# Design review: a nanobody against a bacterial cyclophilin-like fold protein

The target is a bacterial cyclophilin-like fold protein, possibly one domain of a longer chain. The binder is a nanobody of 113 residues, numbered sequentially along the chain shown. The structures and binding outcomes here all come from computational prediction, not from experiment.

Target sequence: MPDTVRLSIDYQTFEIALYDNATTRAMCAALPQTIAMTRWGGEYYGSFSTRIAVDSDRRSDFQPGEVALWPAGNAFCIFFGPTPVSTGETPRMASPGVAIGKIAGDIEALHEMDDDIVATLSK

Starting binder sequence: DVQLQASGGGSVQAGGSLRLSCVASQNLDDSYDVGWYRQVPGSQRERVALILLGYASYAGSVEGRFTISRDNAKNSIYLQMNNLKPEDSAVYYCRAKRVNIYWGQGTQVTVSS

The predicted pose of the binder on its target:
């Protein structure tokens, strides 16, 4: 399993530093993935085309720049600010999910992107 | 495949109201996001409203005037549009998305000053 994966949106490219768990291993085995993503407050989310195994270690609160699996939607999530279910200024997932990793470097461009994007995850 | 049928468009004077309806051919579970988009000729289709897990969000230009709602028993999605302005004139499309994206046929809304 690689230490990082590439996230491409339009002409922007991001590197994601992966955590090591059952979900990240399953996601990497399913790459590349092209995901139609919807902005939902301070996150983008979109369903993987194949079912991704859900690790047992789950949480609802995330940091800006973290990416995660939302099991209920089989969805890849990119957090960059508070979501509609957040109780404060930090990202919160609608129900507990699995942390996948964190984007290395600047995420400011995510704030300026469209309501609907197409993201590609690749090794 | 999911089929979506949009209706309820028409002509109205500024300040008026319209209610758009969108009926899905099958029951959509809560993991689908559902929304309304609009398009004026020569522009990209833009999101007006989204509902996911009962949480609605709106474009800034329509917030406080438009209300999206969802009736799962009727497989229907609605957009209540109040205090309409000429700049709201567009073709309105409903959308349902999970892995695949499904669009309804457009319904024309025309608001005259």
């Amino acid at each position: 399993m690689p230490d990082t994966v590439r996230l491409s949106i339009d002409y922007q490219t991001f590197e994601i530093a992966l955590y090591d768990n059952a979900t990240t291993r399953a996601m990497c085995a399913a790459l590349p993935q092209t995901i139609a993503m919807t902005r939902w407050g301070g996150e983008y989310y979109g369903s993987f085309s194949t079912r991704i195994a859900v690790d047992s270690d789950r949480r609802s609160d995330f940091q800006p720049g973290e990416v995660a699996l939302w099991p209920a939607g089989n969805a890849f999530c990119i957090f960059f600010g508070p979501t509609p279910v957040s109780t404060g200024e930090t990202p919160r997932m609608a129900s507990p999910g699995v942390a996948i990793g964190k984007i290395a470097g600047d995420i400011e461009a995510l704030h300026e992107m469209d309501d609907d994007i197409v993201a590609t995850l690749s090794k | 495949d999911v089929q979506l049928q949009a209706s309820g468009g028409g002509s109205v004077q500024a300040g008026g109201s319209l209610r758009l309806s969108c009926v899905a051919s099958q029951n959509l579970d809560d993991s689908y996001d559902v929304g309304w988009y609009r398009q004026v000729p020569g522009s990209q289709r833009e999101r007006v409203a989204l509902i996911l897990l009962g949480y609605a969000s709106y474009a800034g230009s329509v917030e406080g005037r438009f209300t999206i709602s969802r009736d799962n028993a009727k497989n229907s999605i609605y957009l209540q549009m109040n205090n309409l302005k000429p700049e709201d004139s567009a073709v309105y499309y409903c959308r349902a998305k999970r892995v695949n994206i499904y669009w309804g046929q457009g319904t024309q809304v025309t608001v005259s000053s």

The modelled site is mixed. Target W40, Y45 and W70 offer aromatic surface, T38 and S47 offer polar groups, and D115 and D116 bring negative charge. A36 lies at one side, and P84, V85 and A94 sit in loops.

In the starting binder, CDR2 supplies mostly nonpolar contacts: L50 on T38, L52 on W40 and Y45, L53 on W70, and Y55 on W40, P84 and V85. CDR1 adds D33, which hydrogen-bonds to T38 and Y45. In CDR3, R95 hydrogen-bonds to T38 and forms a salt bridge with D116, while K97 hydrogen-bonds to T38 and the backbone of A36. Framework residues Y37 and R47 engage D116 and D115. This binder is the first current lead.

## 1. Trial 1: L52P/R95K

The predicted effect is strongly negative, so the current lead stays. In the lead, L52 covers W40 and Y45 from CDR2, and R95 reaches T38 and D116 from CDR3. The model gives no reliable placement for either replacement, so their new contacts cannot be read. Proline is smaller than leucine and restricts the backbone, which may disturb CDR2, but the pair does not show which substitution does the harm.

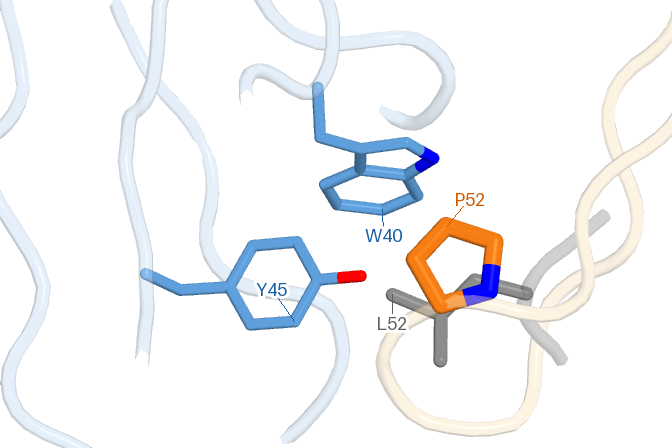
L52P, with the old side chain in gray, the new one in orange and target residues W40 and Y45 in blue. Each close-up shows one of several predicted models, with close polar atoms joined by dashes; the text follows the consensus of the predictions, so the two can differ.

## 2. Trial 2: S31V/L52F/K97R

This triple substitution is superior by the score and becomes the current lead. F52 keeps the contacts of L52 with W40 and Y45 and adds W70. R97 retains the hydrogen bonds to T38 and the backbone of A36, and gains one to the backbone of Y45. V31, in CDR1, has no lasting target contact, but its neighbor Y32 now meets Y45 and W70 and hydrogen-bonds to S47. D33 loses its bond to T38. A larger aromatic ring at 52 plausibly suits this aromatic patch, though the three changes are not separated.

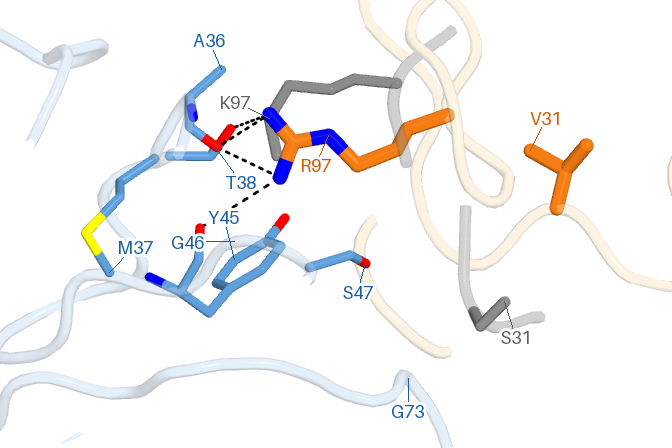
K97R and S31V, shown with target residues A36, M37, T38, Y45, G46, S47 and G73.

## 3. Trial 3: L53M/Y55T

By the score, this pair is level with the current lead, which is kept. Both positions are in CDR2. M53 still covers W70 and also touches A94, while T55 has only marginal contact where Y55 lies against W40 and V85. R97 loses its bond to the backbone of Y45. The added contact at 53 may offset the loss at 55, but the trial cannot confirm that balance.

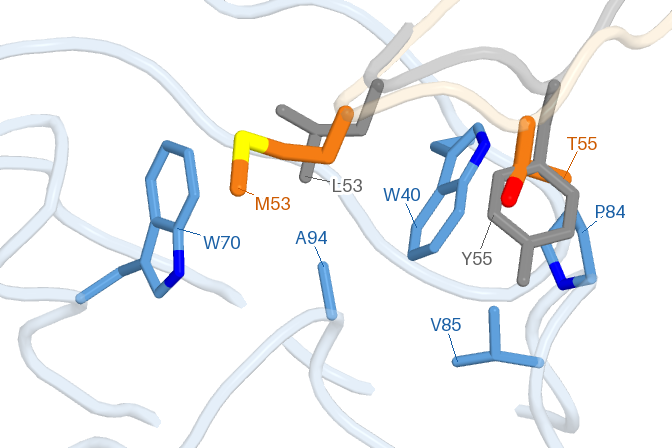
Y55T and L53M, shown with target residues W40, W70, P84, V85 and A94.

## 4. Trial 4: D30N/R98G

The pair is expected to help, and it becomes the current lead. Neither position explains this directly: residue 30, in CDR1, has no steady target contact before or after, and residue 98, in CDR3, only grazes S47 in both versions. Elsewhere, Y32 gains a hydrogen bond to the backbone of S47, while R97 loses its bond to the backbone of Y45. Removing one negative and one positive charge leaves the net charge unchanged, and the contacts do not settle the cause.

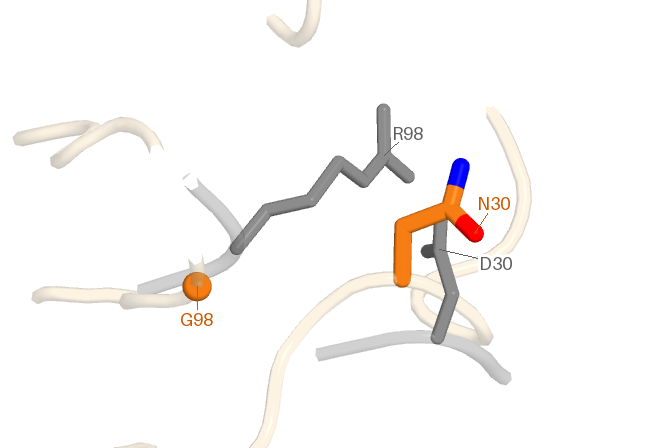
R98G and D30N, with no target residue close enough to be drawn.

## 5. Trial 5: Y32R/F52L/Y55R

The score places this triple far below the current lead, which remains. Y32 had joined Y45, W70 and G73 and hydrogen-bonded to S47; R32 keeps only G73. L52 loses W70. R55 gives up W40 but gains a hydrogen bond to the backbone of P84. L53 picks up W40 and A94, yet D33 no longer packs on Y45. Losing two aromatic side chains beside an aromatic patch is a likely factor, without isolating any one position.

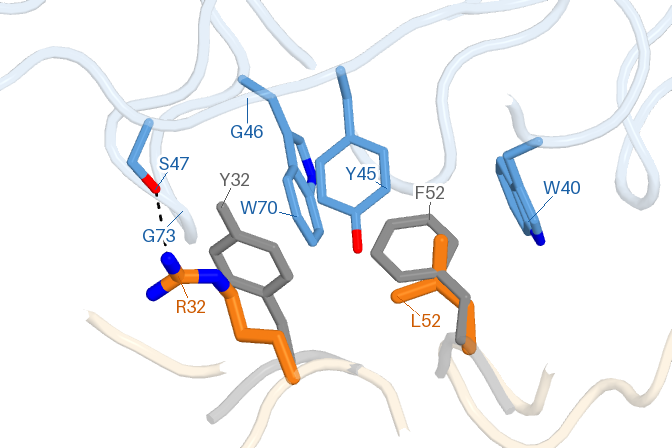
Y32R and F52L, shown with target residues W40, Y45, G46, S47, W70 and G73.

## 6. Trial 6: Y32N/Y55F

This combination is inferior by the score; the current lead does not change. N32 still touches Y45 but loses W70, G73 and both hydrogen bonds to S47. F55 keeps the contacts of Y55 with W40, P84 and V85. R95 also loses its bond to T38, while R47 gains one there. The smaller, non-aromatic N32 is the more visible weakness, although F55 cannot be cleared.

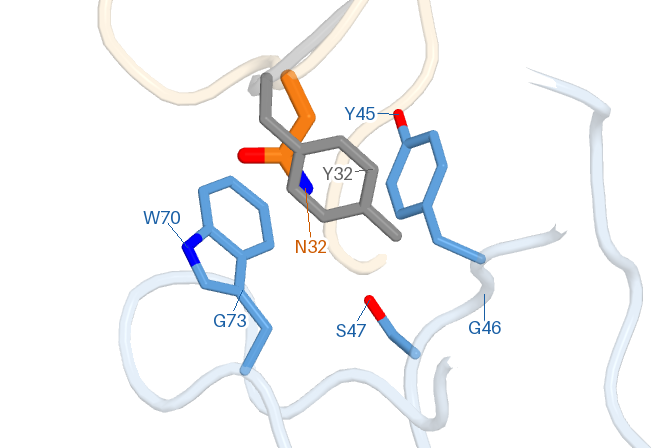
Y32N, shown with target residues Y45, G46, S47, W70 and G73.

## 7. Trial 7: Y32W/F52N

The pair is expected to hurt badly, and the current lead is retained. W32 holds W70 and G73 but loses Y45 and the hydrogen bonds to S47. N52 remains near W40 and Y45 but drops W70. L50 also loses T38. Asparagine offers less nonpolar surface than phenylalanine, and the aromatic W32 evidently does not make up the deficit.

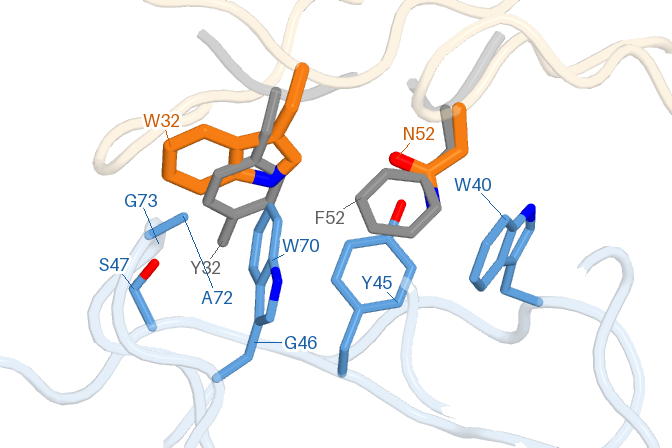
Y32W and F52N, shown with target residues W40, Y45, G46, S47, W70, A72 and G73.

## 8. Trial 8: Y32H/R95K

The predicted effect is negative, so the current lead carries on. H32 stays against W70 and G73 but loses Y45 and S47. K95 preserves the salt bridge with D116, as its positive charge allows, but not the hydrogen bond to T38. R97 loses its T38 bond too, while R47 gains one. Weaker polar contact at both edited positions may contribute.

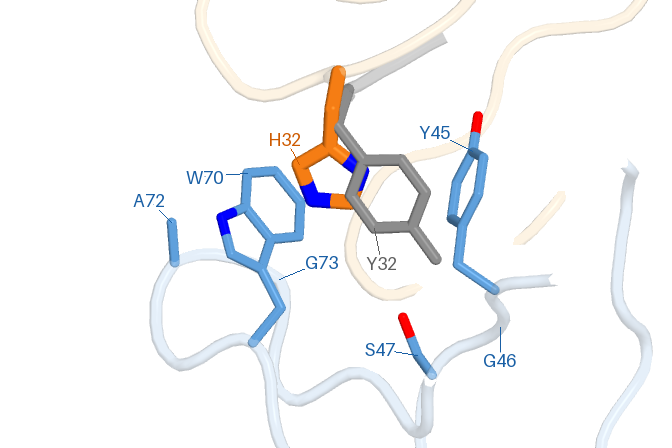
Y32H, shown with target residues Y45, G46, S47, W70, A72 and G73.

## 9. Trial 9: F52R/L53F/G98I

This triple ranks below the current lead by the score and is not carried forward. R52 forms a salt bridge with target E43 but loses W70. F53 widens its contact to W40, W70 and A94. I98 has no steady target contact, and Y32 loses its bond to the backbone of S47. The new charge pair and the larger ring at 53 do not rescue the combination, perhaps because R52 is a poorer match for aromatic surface.

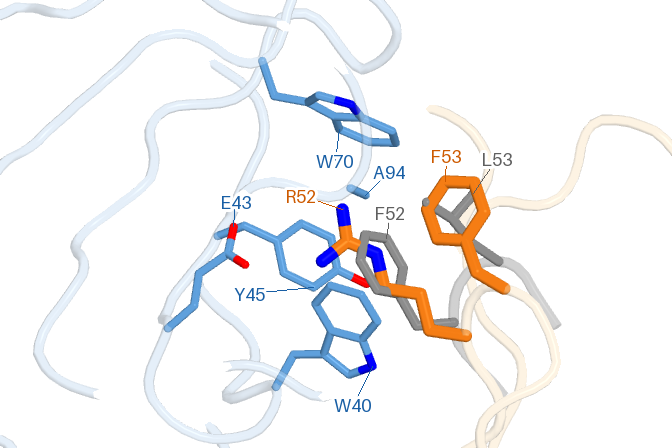
F52R and L53F, shown with target residues W40, E43, Y45, W70 and A94.

## 10. Trial 10: R95Y/R97V

A large negative effect is predicted; the current lead stands. Both arginines reach T38, with R95 also pairing with D116 and R97 bonding to the backbone of A36. Neither Y95 nor V97 is placed with confidence. The substitutions remove two positive charges facing an acidic part of the target, a plausible reason for the drop.

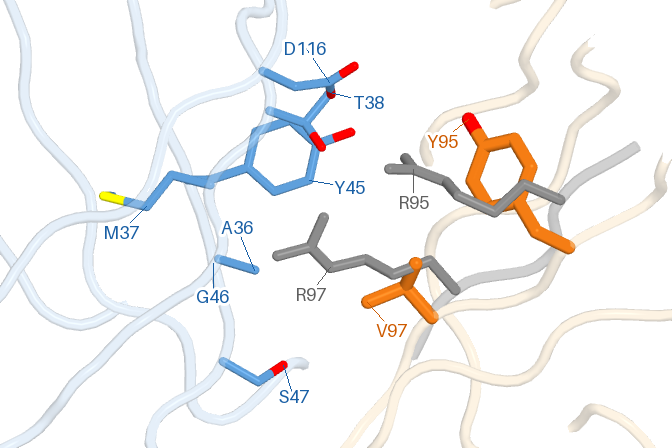
R97V and R95Y, shown with target residues A36, M37, T38, Y45, G46, S47 and D116.

## 11. Trial 11: L50I/F52Y/R97G

This set is far inferior by the score, leaving the current lead in place. Y52 keeps every listed contact of F52, and I50 is reduced to marginal contact with T38 and Y45. G97 has no side chain to replace the hydrogen bonds R97 makes to T38 and the backbone of A36. That is the clearest loss, though the effects remain combined.

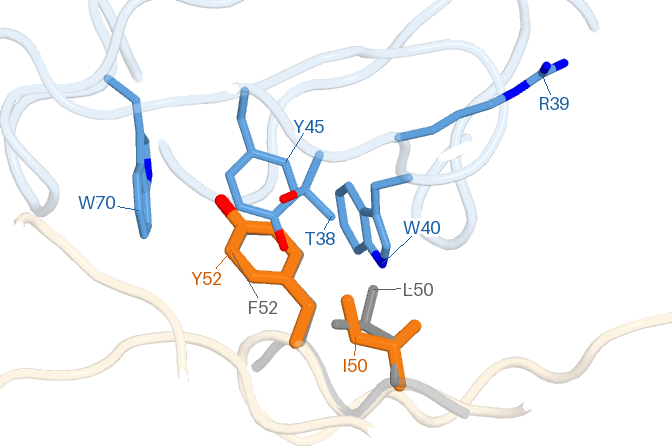
F52Y and L50I, shown with target residues T38, R39, W40, Y45 and W70.

## 12. Trial 12: Y55A/V99W

The pair is expected to hurt, and the current lead persists. A55 loses all steady contact with W40, P84 and V85. In CDR3, W99 reaches T50, R51 and N74, where V99 had only grazed the target. The added tryptophan surface apparently does not compensate, but whether W99 itself helps or harms is unresolved.

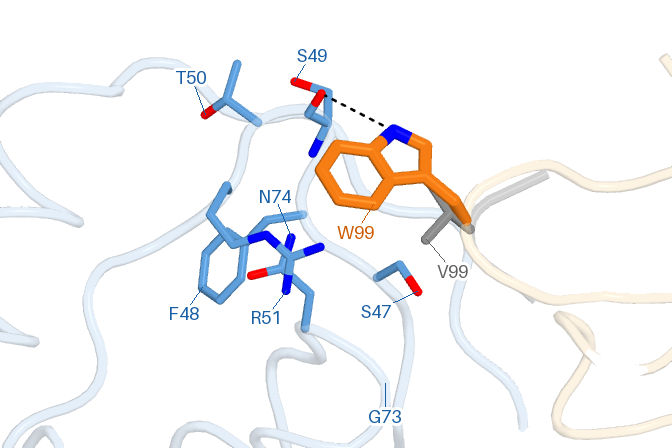
V99W, shown with target residues S47, F48, S49, T50, R51, G73 and N74.

## 13. Trial 13: D33E/R95K

The score barely separates this pair from the current lead, which is kept. E33 holds Y45 and adds packing and a hydrogen bond to T38. K95 keeps its salt bridge with D116 but loses its own bond to T38. Both substitutions conserve charge, which may explain the tolerance, and E33 may offset what K95 gives up.

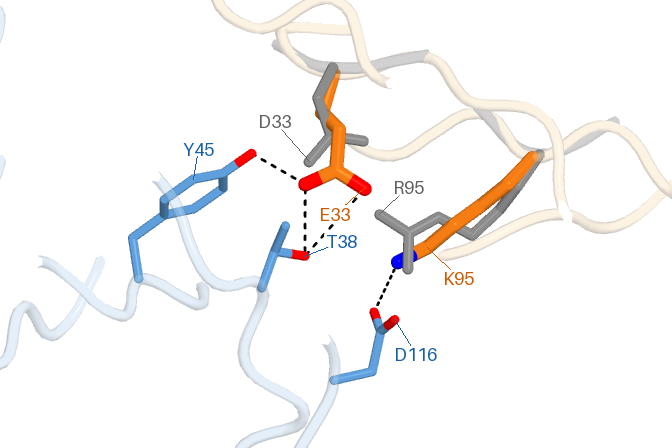
D33E and R95K, shown with target residues T38, Y45 and D116.

## 14. Trial 14: Y32S/D33M

The predicted effect is strongly negative, and the current lead is unchanged. S32 barely reaches Y45 and W70 and loses the bonds to S47. M33 packs on T38, W40 and Y45 but cannot replace the charged side chain's hydrogen bond to Y45. The framework contacts weaken as well: Y37 no longer packs on D116, and R47 loses its salt bridge with D115. Lost polar contact is a reasonable partial explanation.

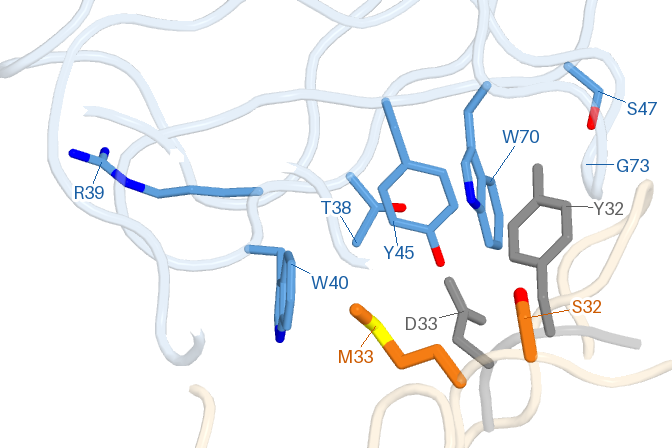
Y32S and D33M, shown with target residues T38, R39, W40, Y45, S47, W70 and G73.

## 15. Trial 15: G54I/S57T

This CDR2 pair is superior by the score and becomes the current lead. I54, like G54, has no steady target contact, while T57 only grazes W40 and P84. F52 additionally packs on A94. These small changes do not clearly explain the gain.

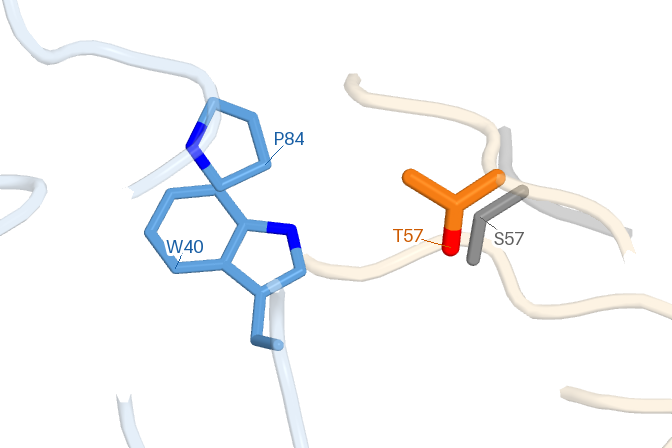
S57T, shown with target residues W40 and P84.

## 16. Trial 16: F52L/Y55L/G98L

The triple is expected to hurt, so the current lead remains. L52 keeps W40, Y45 and W70 but loses A94; L55 keeps W40 but loses V85. L98 still only grazes S47, and Y32 loses its bond to that residue's backbone. Swapping two aromatic rings for leucines may weaken the fit, but the shares are unknown.

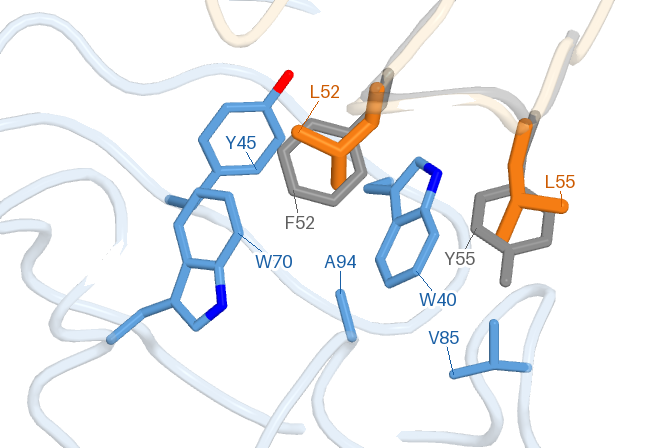
F52L and Y55L, shown with target residues W40, Y45, W70, V85 and A94.

## The overall best design

The design from trial 15 finishes as the overall best, far superior to the starting binder by the score. It combines D30N, S31V, L52F, G54I, S57T, K97R and R98G.

Final binder sequence: DVQLQASGGGSVQAGGSLRLSCVASQNLDNVYDVGWYRQVPGSQRERVALIFLIYATYAGSVEGRFTISRDNAKNSIYLQMNNLKPEDSAVYYCRARGVNIYWGQGTQVTVSS

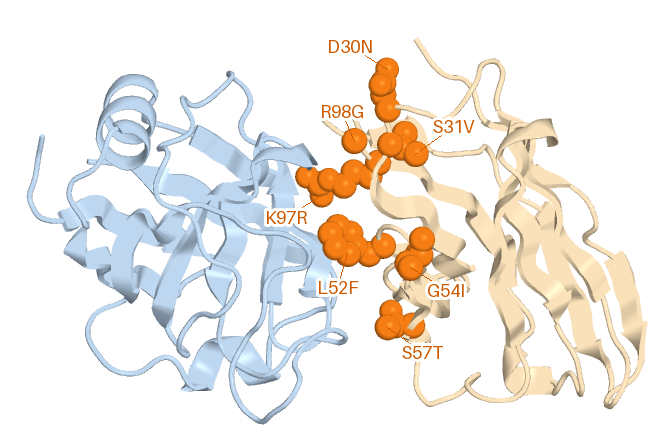
The whole final complex, with the target in pale blue, the binder in pale orange and the side chains that differ from the start as orange spheres.

## What this target wants from a binder

The predictions favor an aromatic CDR2 side chain at 52 against W40, Y45 and W70. Phenylalanine appears in every improved lead; leucine, asparagine and arginine accompany losses, and proline looks especially risky. Tyrosine keeps the contacts, but its trial also removes R97, so it remains unjudged.

At 32, tyrosine is the best supported choice, joining aromatic contact with hydrogen bonds to S47. Arginine, asparagine, tryptophan, histidine and serine all appear in weaker combinations. At 33, an acidic residue is favored: glutamate is tolerated alongside R95K, while methionine appears in a poor pair.

In CDR3, keep positive charge at 95 to face D116; lysine can serve in one context. Keep arginine at 97 for T38 and the backbone of A36, and avoid valine or glycine there. Retain the framework contacts of Y37 and R47 with the acidic residues.

Position 55 is less certain. Tyrosine is a sound default, but threonine is tolerated alongside L53M. The gains involving positions 30, 54, 57 and 98 are worth keeping as sets, since direct contacts do not explain them.